# Minibinder variants against tRNA(adenine(34)) deaminase

The starting design is an 87-residue minibinder that lays a four-stranded sheet across the N-terminal helix of its target, tRNA(adenine(34)) deaminase.

Target sequence: MDSFMAAAIAEARQGLSEGGIPIGSVLVKDGKIIGRGHNKRVQDNDPVTHAEIDCLRNAGRIGKYDDTVLYSTLMPCYLCAGAVVQFGIKKVIAGESTTFAGAREFMESHGVETIDLNLDECKQLMRDFIAQKPRLWNEDIGK

Starting design: GIIFVKLFGGGITLLYDKKSKEAFLITENGAFKLNDLSDEEFKDMARAFMEFFKKYFGIDIPEKFFDEMKEKVKPLVPIILKIFEKQ

Backbone model:
Amino acid sequence: MDSFMAAAIAEARQGLSEGGIPIGSVLVKDGKIIGRGHNKRVQDNDPVTHAEIDCLRNAGRIGKYDDTVLYSTLMPCYLCAGAVVQFGIKKVIAGESTTFAGAREFMESHGVETIDLNLDECKQLMRDFIAQKPRLWNEDIGK
Amino acid sequence: GIIFVKLFGGGITLLYDKKSKEAFLITENGAFKLNDLSDEEFKDMARAFMEFFKKYFGIDIPEKFFDEMKEKVKPLVPIILKIFEKQ
């Protein structure tokens, strides 16, 4: 397992322990985590604070993103993919995209390299959550 | 599954993947696989610990102690892995 993906999984687990959707993200620059976060829909009563948005907010105003790598336990949705493209993040590493295909093609069409690690640990985390709280997951994806 | 343990008030996380038997130390700004650490990987991990202790406790550990820290910490890694394997 990639070590930075392990850190994103730790964020997802933290979010789950808080009663939230278990999706985590880290932003990496020069081999260091410069931002981290997890889905805060439940915790902050905030429908737009997905893991990637929380991560970018916690990274702060870094100025340039072209030498960063965004790790997420699940392939980013269109909301978060918009942030990726808008800020010029060139590389996204997803833990899995089986549960949710996300906006992979959108990001790639804008020159973003996407890598799907297809990790069983990430898929199982989402499967268990969705089995337990299907309506909360549907809400987060606009269904 | 995954074993997830918070240390030092949550500033450091230890994550163990039971399937792969890989252990990870996760700090605020770093993530390190503990299995078969190289000297270079240990140096990076030690630096991450220095940054944590300086930020949260005001303790500044000079890099000249990295070799001593390695010799004291290295024997603990197999013990930690054994504890997780029994969970």

At the centre, binder L15, F24, I26 and A31 cover target M1, S3, F4, A6, A7 and A10. Around the rim, binder K6 hydrogen-bonds to target Q14, binder K19 pairs with target D120, and the binder's 27–29 loop meets target I33 and R36.

All structures and outcomes here are computed predictions about the interface, not measurements. Mutations are always in the binder, and each mutant is built on and compared with the running best.

## 1. K33S

Binder K33 only grazes target S3. The predicted consequence of K33S is no net effect on binding. Serine makes a backbone hydrogen bond to S3 and binder E22 settles against target M1, apparently to little benefit. The start remains the running best.

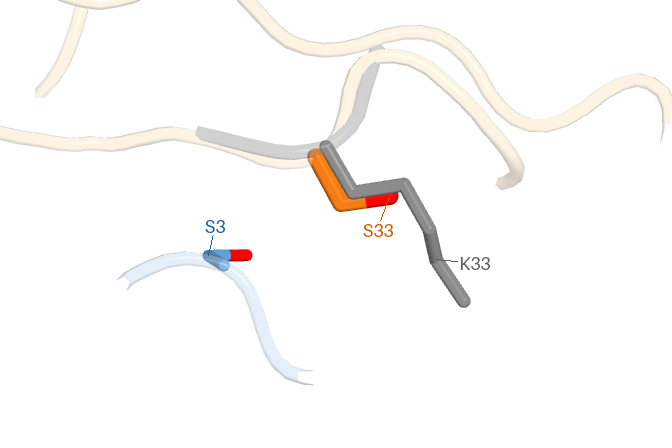
K33S beside target S3, with the old side chain gray, the new one orange and the target blue. Each close-up shows one of several predicted models, with close polar atoms joined by dashes; the text counts only contacts that most of the models share.

## 2. F24D and E51S

Binder F24 rests on target M1, S3 and A6, while binder E51 brushes target K32. What F24D and E51S do is sharply reduce predicted binding. No reliable pose emerges. Putting a charge in place of the central ring is the likelier cause, though neither mutation is tested alone.

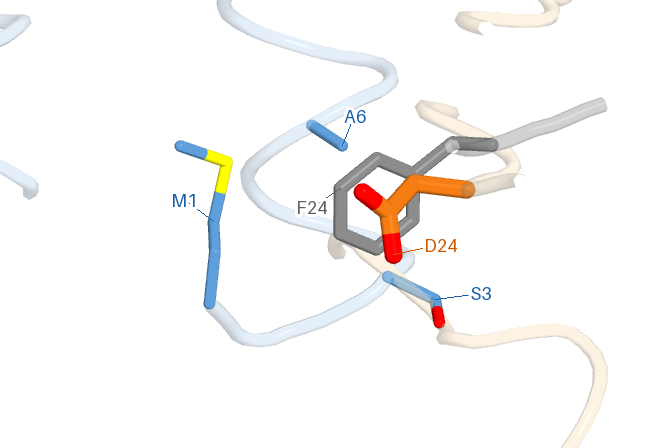
F24D overlaid on the earlier pose, with target M1, S3 and A6.

## 3. L15W and I26D

Binder L15 lies against target A10, and binder I26 against target A7. The L15W/I26D mutant shows greatly reduced predicted binding and cannot be placed with confidence. These alanines probably offer little room for tryptophan and no partner for a charge.

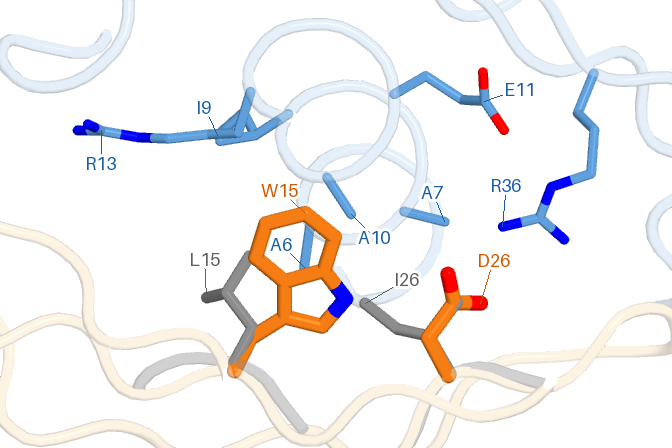
L15W and I26D overlaid on the earlier pose, around target A7 and A10.

## 4. D17P and F24W

Binder D17 and F24 share target M1, and F24 also covers target S3 and A6. With D17P and F24W, we expect much looser binding. The bound arrangement is uncertain. Proline may disrupt the second strand, or tryptophan may crowd the target helix.

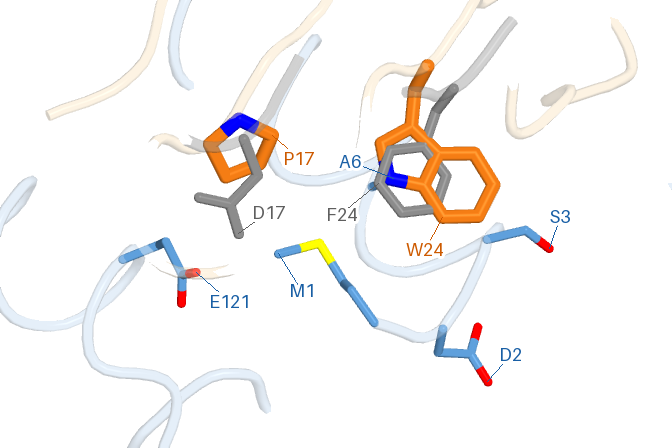
D17P and F24W near target M1, S3, A6 and E121.

## 5. F4I and E28D

Binder F4 leans on target A10 and R13, and binder E28 has a backbone hydrogen bond to target R36. The binder is changed by F4I and E28D, and what follows is a large predicted enhancement.

I4 keeps the R13 contact, and D28 forms a salt bridge with R36. Isoleucine may suit the strand and aspartate the tight loop, but this mutant cannot separate the two. It becomes the running best.

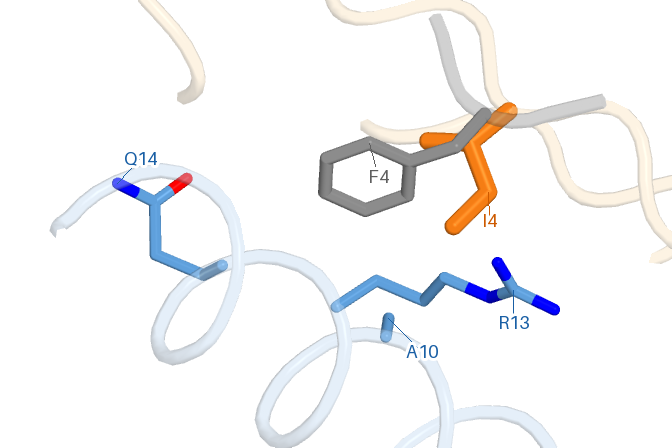
F4I with target A10, R13 and Q14.

## 6. I2F

Binder I2 sits against target E121. The effect of I2F is to reduce predicted binding. The ring reaches target M1 and I9 as well as E121, but binder L15 loses target A6 and binder D17 loses M1. The extra bulk seems to displace its neighbours.

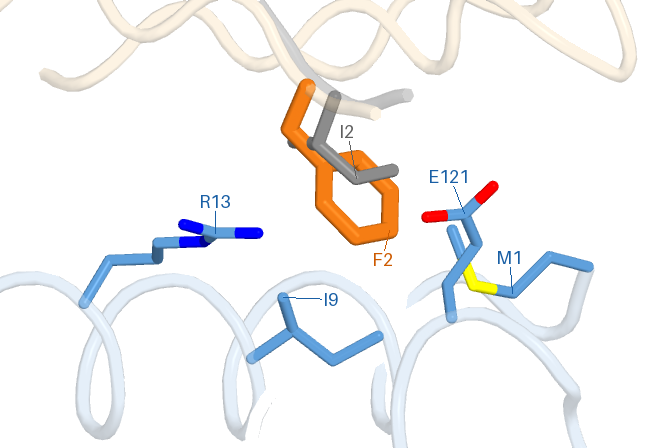
I2F among target M1, I9, R13 and E121.

## 7. I26L and K33Q

Binder I26 covers target A7, and binder K33 skims target S3. The I26L/K33Q mutant shows far weaker computed binding, with no dependable pose. Since position 33 tolerates serine, suspicion falls on leucine's different branching at 26, although glutamine could contribute.

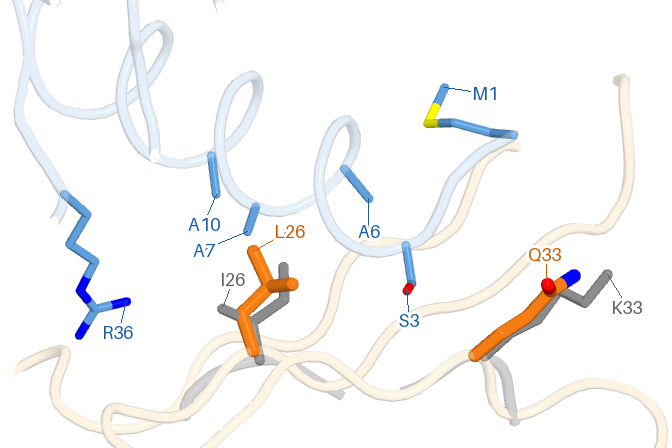
I26L and K33Q overlaid on the earlier pose, near target S3, A7 and R36.

## 8. K6A and F24Q

Binder K6 hydrogen-bonds to target Q14, and binder F24 spans target M1, S3 and A6. If we introduce K6A and F24Q, we see much looser modelled binding. The docking is unresolved. Alanine cannot make lysine's hydrogen bond and glutamine lacks the aromatic face, so either loss could matter.

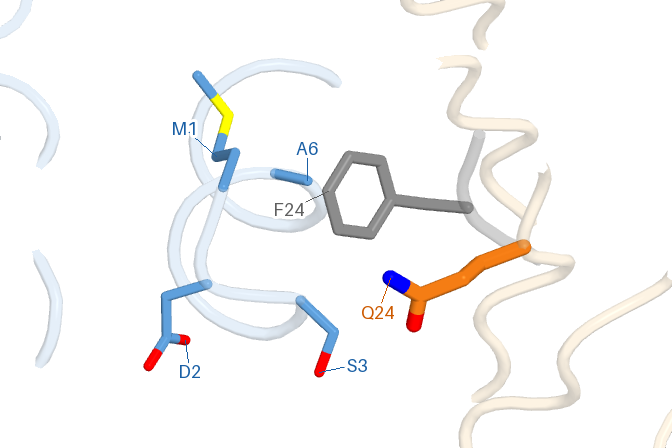
F24Q with target M1, D2, S3 and A6.

## 9. D28E

Binder D28 forms a salt bridge with target R36. D28E restores the starting residue, and the predicted result is impaired binding. Glutamate makes a backbone hydrogen bond to R36 instead. The charge is the same, so the shorter side chain probably fits better. This loss is smaller than the gain in mutant 5, suggesting that F4I also helps.

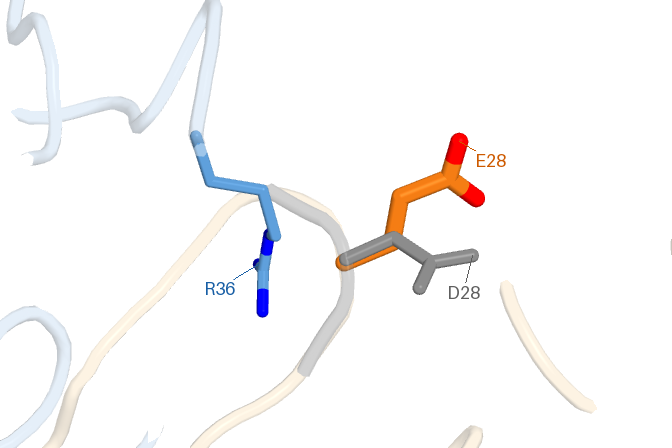
D28E beside target R36.

## 10. I2Q and F24L

Binder I2 contacts target E121, and binder F24 lies over target M1, S3 and A6. What I2Q and F24L do is cut predicted binding severely, leaving no trustworthy pose. Leucine may cover the patch less fully than a ring, and glutamine gives up nonpolar packing at position 2.

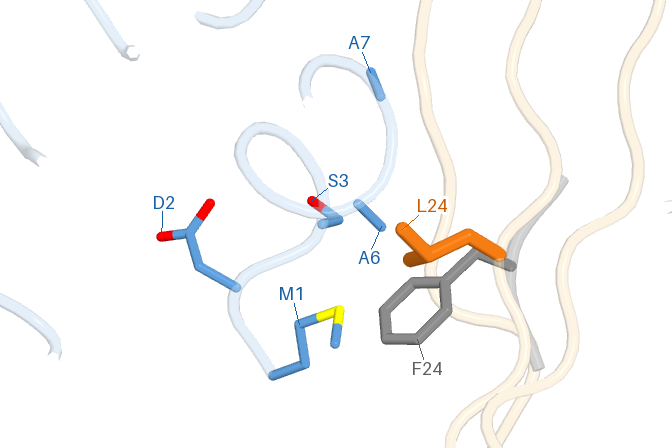
F24L overlaid on the earlier pose, near target M1, S3 and A6.

## 11. I26W

Binder I26 rests on target A7. The I26W mutant shows much poorer predicted binding, and its placement is uncertain. As a single mutation, it identifies position 26 as sensitive, probably because a large ring cannot fit between sheet and helix.

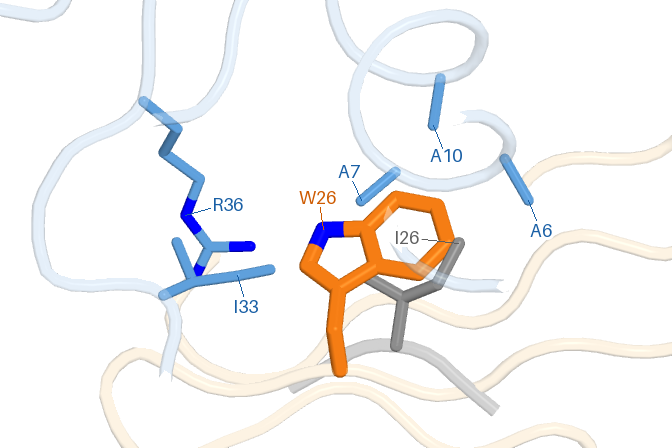
I26W with target A6, A7, A10, I33 and R36.

## 12. T13L and T27A

Binder T13 lightly touches target A10, and binder T27 at this stage just reaches target I33 and R36. With T13L and T27A, predicted binding holds about steady.

L13 remains marginal, and binder I4 gains contact with A10. Binder A27 and D28 make backbone hydrogen bonds to R36, while the D28 salt bridge disappears. These shifts may cancel out, and neither mutation is kept.

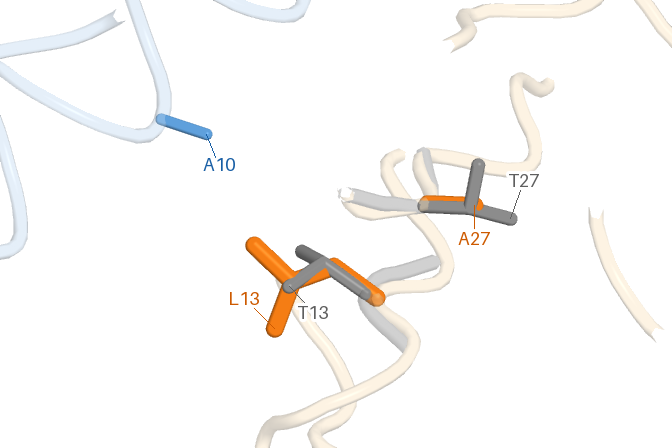
T13L and T27A with target A10.

## 13. L15E and F24D

Binder L15 now covers target A6, I9 and A10, next to binder F24 on target M1, S3 and A6. The binder is changed by L15E and F24D, and severe predicted impairment follows. No convincing complex forms, plausibly because burying two carboxylates against a mostly nonpolar surface is costly.

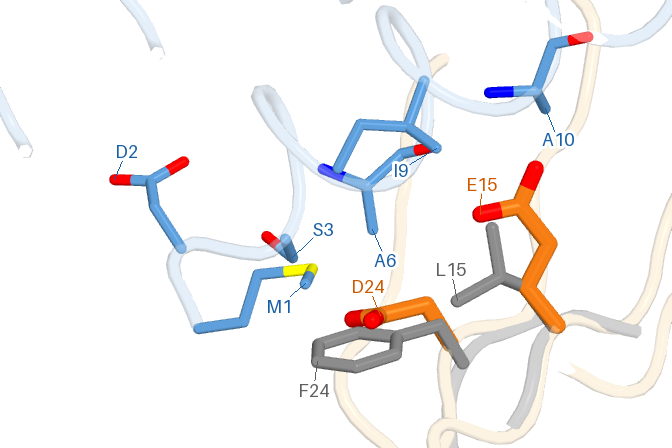
L15E and F24D overlaid on the earlier pose, near target M1, A6, I9 and A10.

## 14. I4E and A31N

Binder I4 leans on target R13. Binder A31 nestles against target S3 and F4, with a backbone hydrogen bond to S3. Together, I4E and A31N greatly reduce predicted binding. The pose is too uncertain to read, but asparagine may overfill alanine's space, and glutamate may pack poorly despite the nearby arginine.

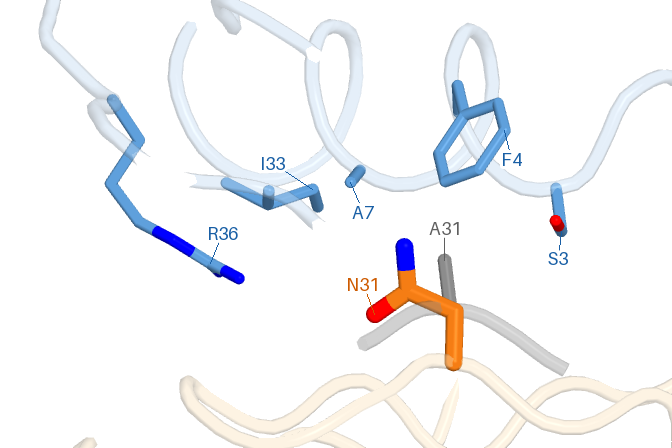
A31N near target S3, F4 and A7.

## 15. I2L

Binder I2 lies against target E121. The I2L mutant shows reduced predicted binding. Leucine touches the same residue, so the contacts do not explain the loss. Taken with I2F, it suggests that this strand position prefers a β-branched side chain.

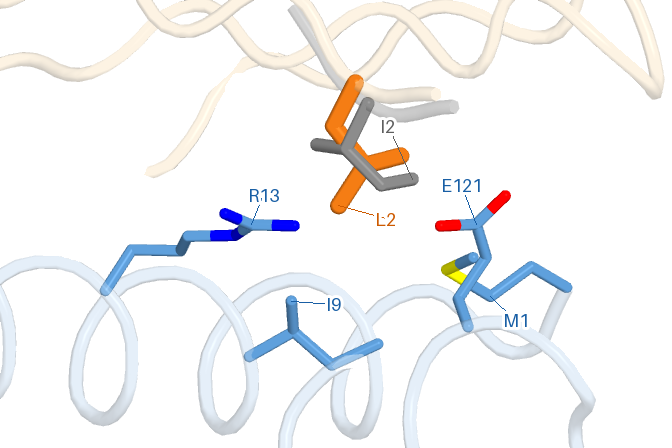
I2L among target M1, I9, R13 and E121.

## 16. I4N

Binder I4 rests against target R13. If we introduce I4N, we expect much looser binding. Asparagine scarcely reaches R13, although binder I2 picks up a contact there. Position 4 probably needs a nonpolar group against arginine's aliphatic stem.

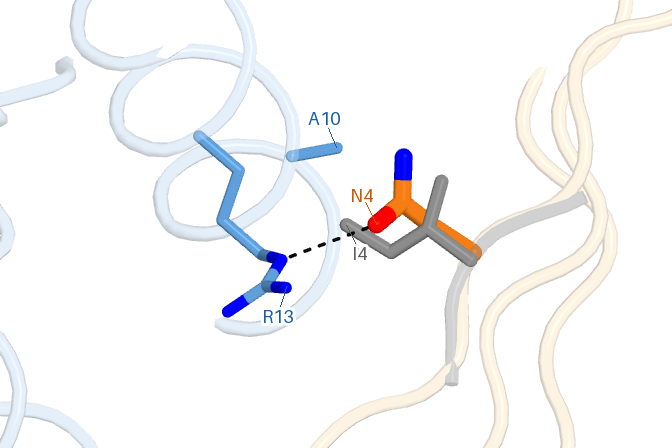
I4N with target A10 and R13.

## 17. F66V

Binder F66, in the second helix, has no lasting contact with the target. The predicted consequence of F66V is enhanced binding. Valine makes no steady contact either, so the cause is unclear and may lie in the binder's own packing. This mutant becomes the running best.

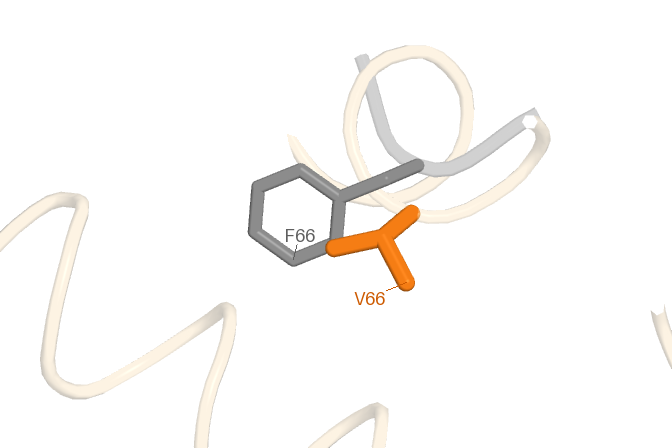
F66V, with no target residue close enough to draw.

## 18. G1N and G30Y

Binder G1 grazes target E121, and binder G30 grazes target I33. What G1N and G30Y do is boost predicted binding.

N1 stays peripheral, while binder Y30 and N29 lie against target K32 and binder I26 extends to target A6. Binder D28 trades its salt bridge with target R36 for a backbone hydrogen bond, and binder D17 no longer sits near the like charge of E121. Tyrosine packing along the lysine is a plausible contributor, but neither mutation is isolated. Both are kept.

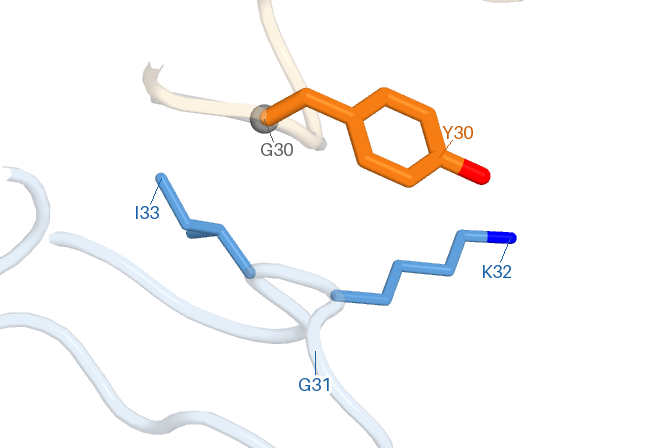
G30Y with target G31, K32 and I33.

## The best design and what the target wants

Mutant 18 is the best overall. It carries G1N, F4I, E28D, G30Y and F66V, and is predicted to bind far better than the start, with a confidently modelled interface.

Final sequence: NIIIVKLFGGGITLLYDKKSKEAFLITDNYAFKLNDLSDEEFKDMARAFMEFFKKYFGIDIPEKFVDEMKEKVKPLVPIILKIFEKQ

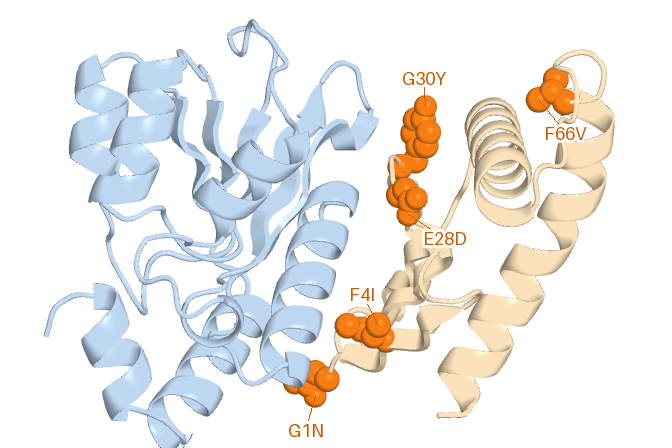
The final complex, with the target pale blue, the binder pale orange and side chains that differ from the start as orange spheres.

The predictions favor a closely fitted nonpolar sheet over the target's alanine-rich helix, made of binder L15, F24, I26 and a small A31. Isoleucine is the preferred residue among those tried at binder positions 2 and 4, facing target E121 and R13.

At the rim, they favor aspartate over glutamate at binder position 28, near target R36, though the salt bridge itself appears dispensable. The best design also sets binder Y30 against target K32, and retains polar links from binder K6, K19 and N29 to target Q14, D120 and I33, respectively.

The changes to avoid are added charge, polarity or bulk on the sheet's central face. The evidence is most direct for I4N and I26W. Every mutant that replaces binder F24, L15 or A31 also fares far worse in the predictions, but each carries a second mutation, so those individual requirements remain inferences.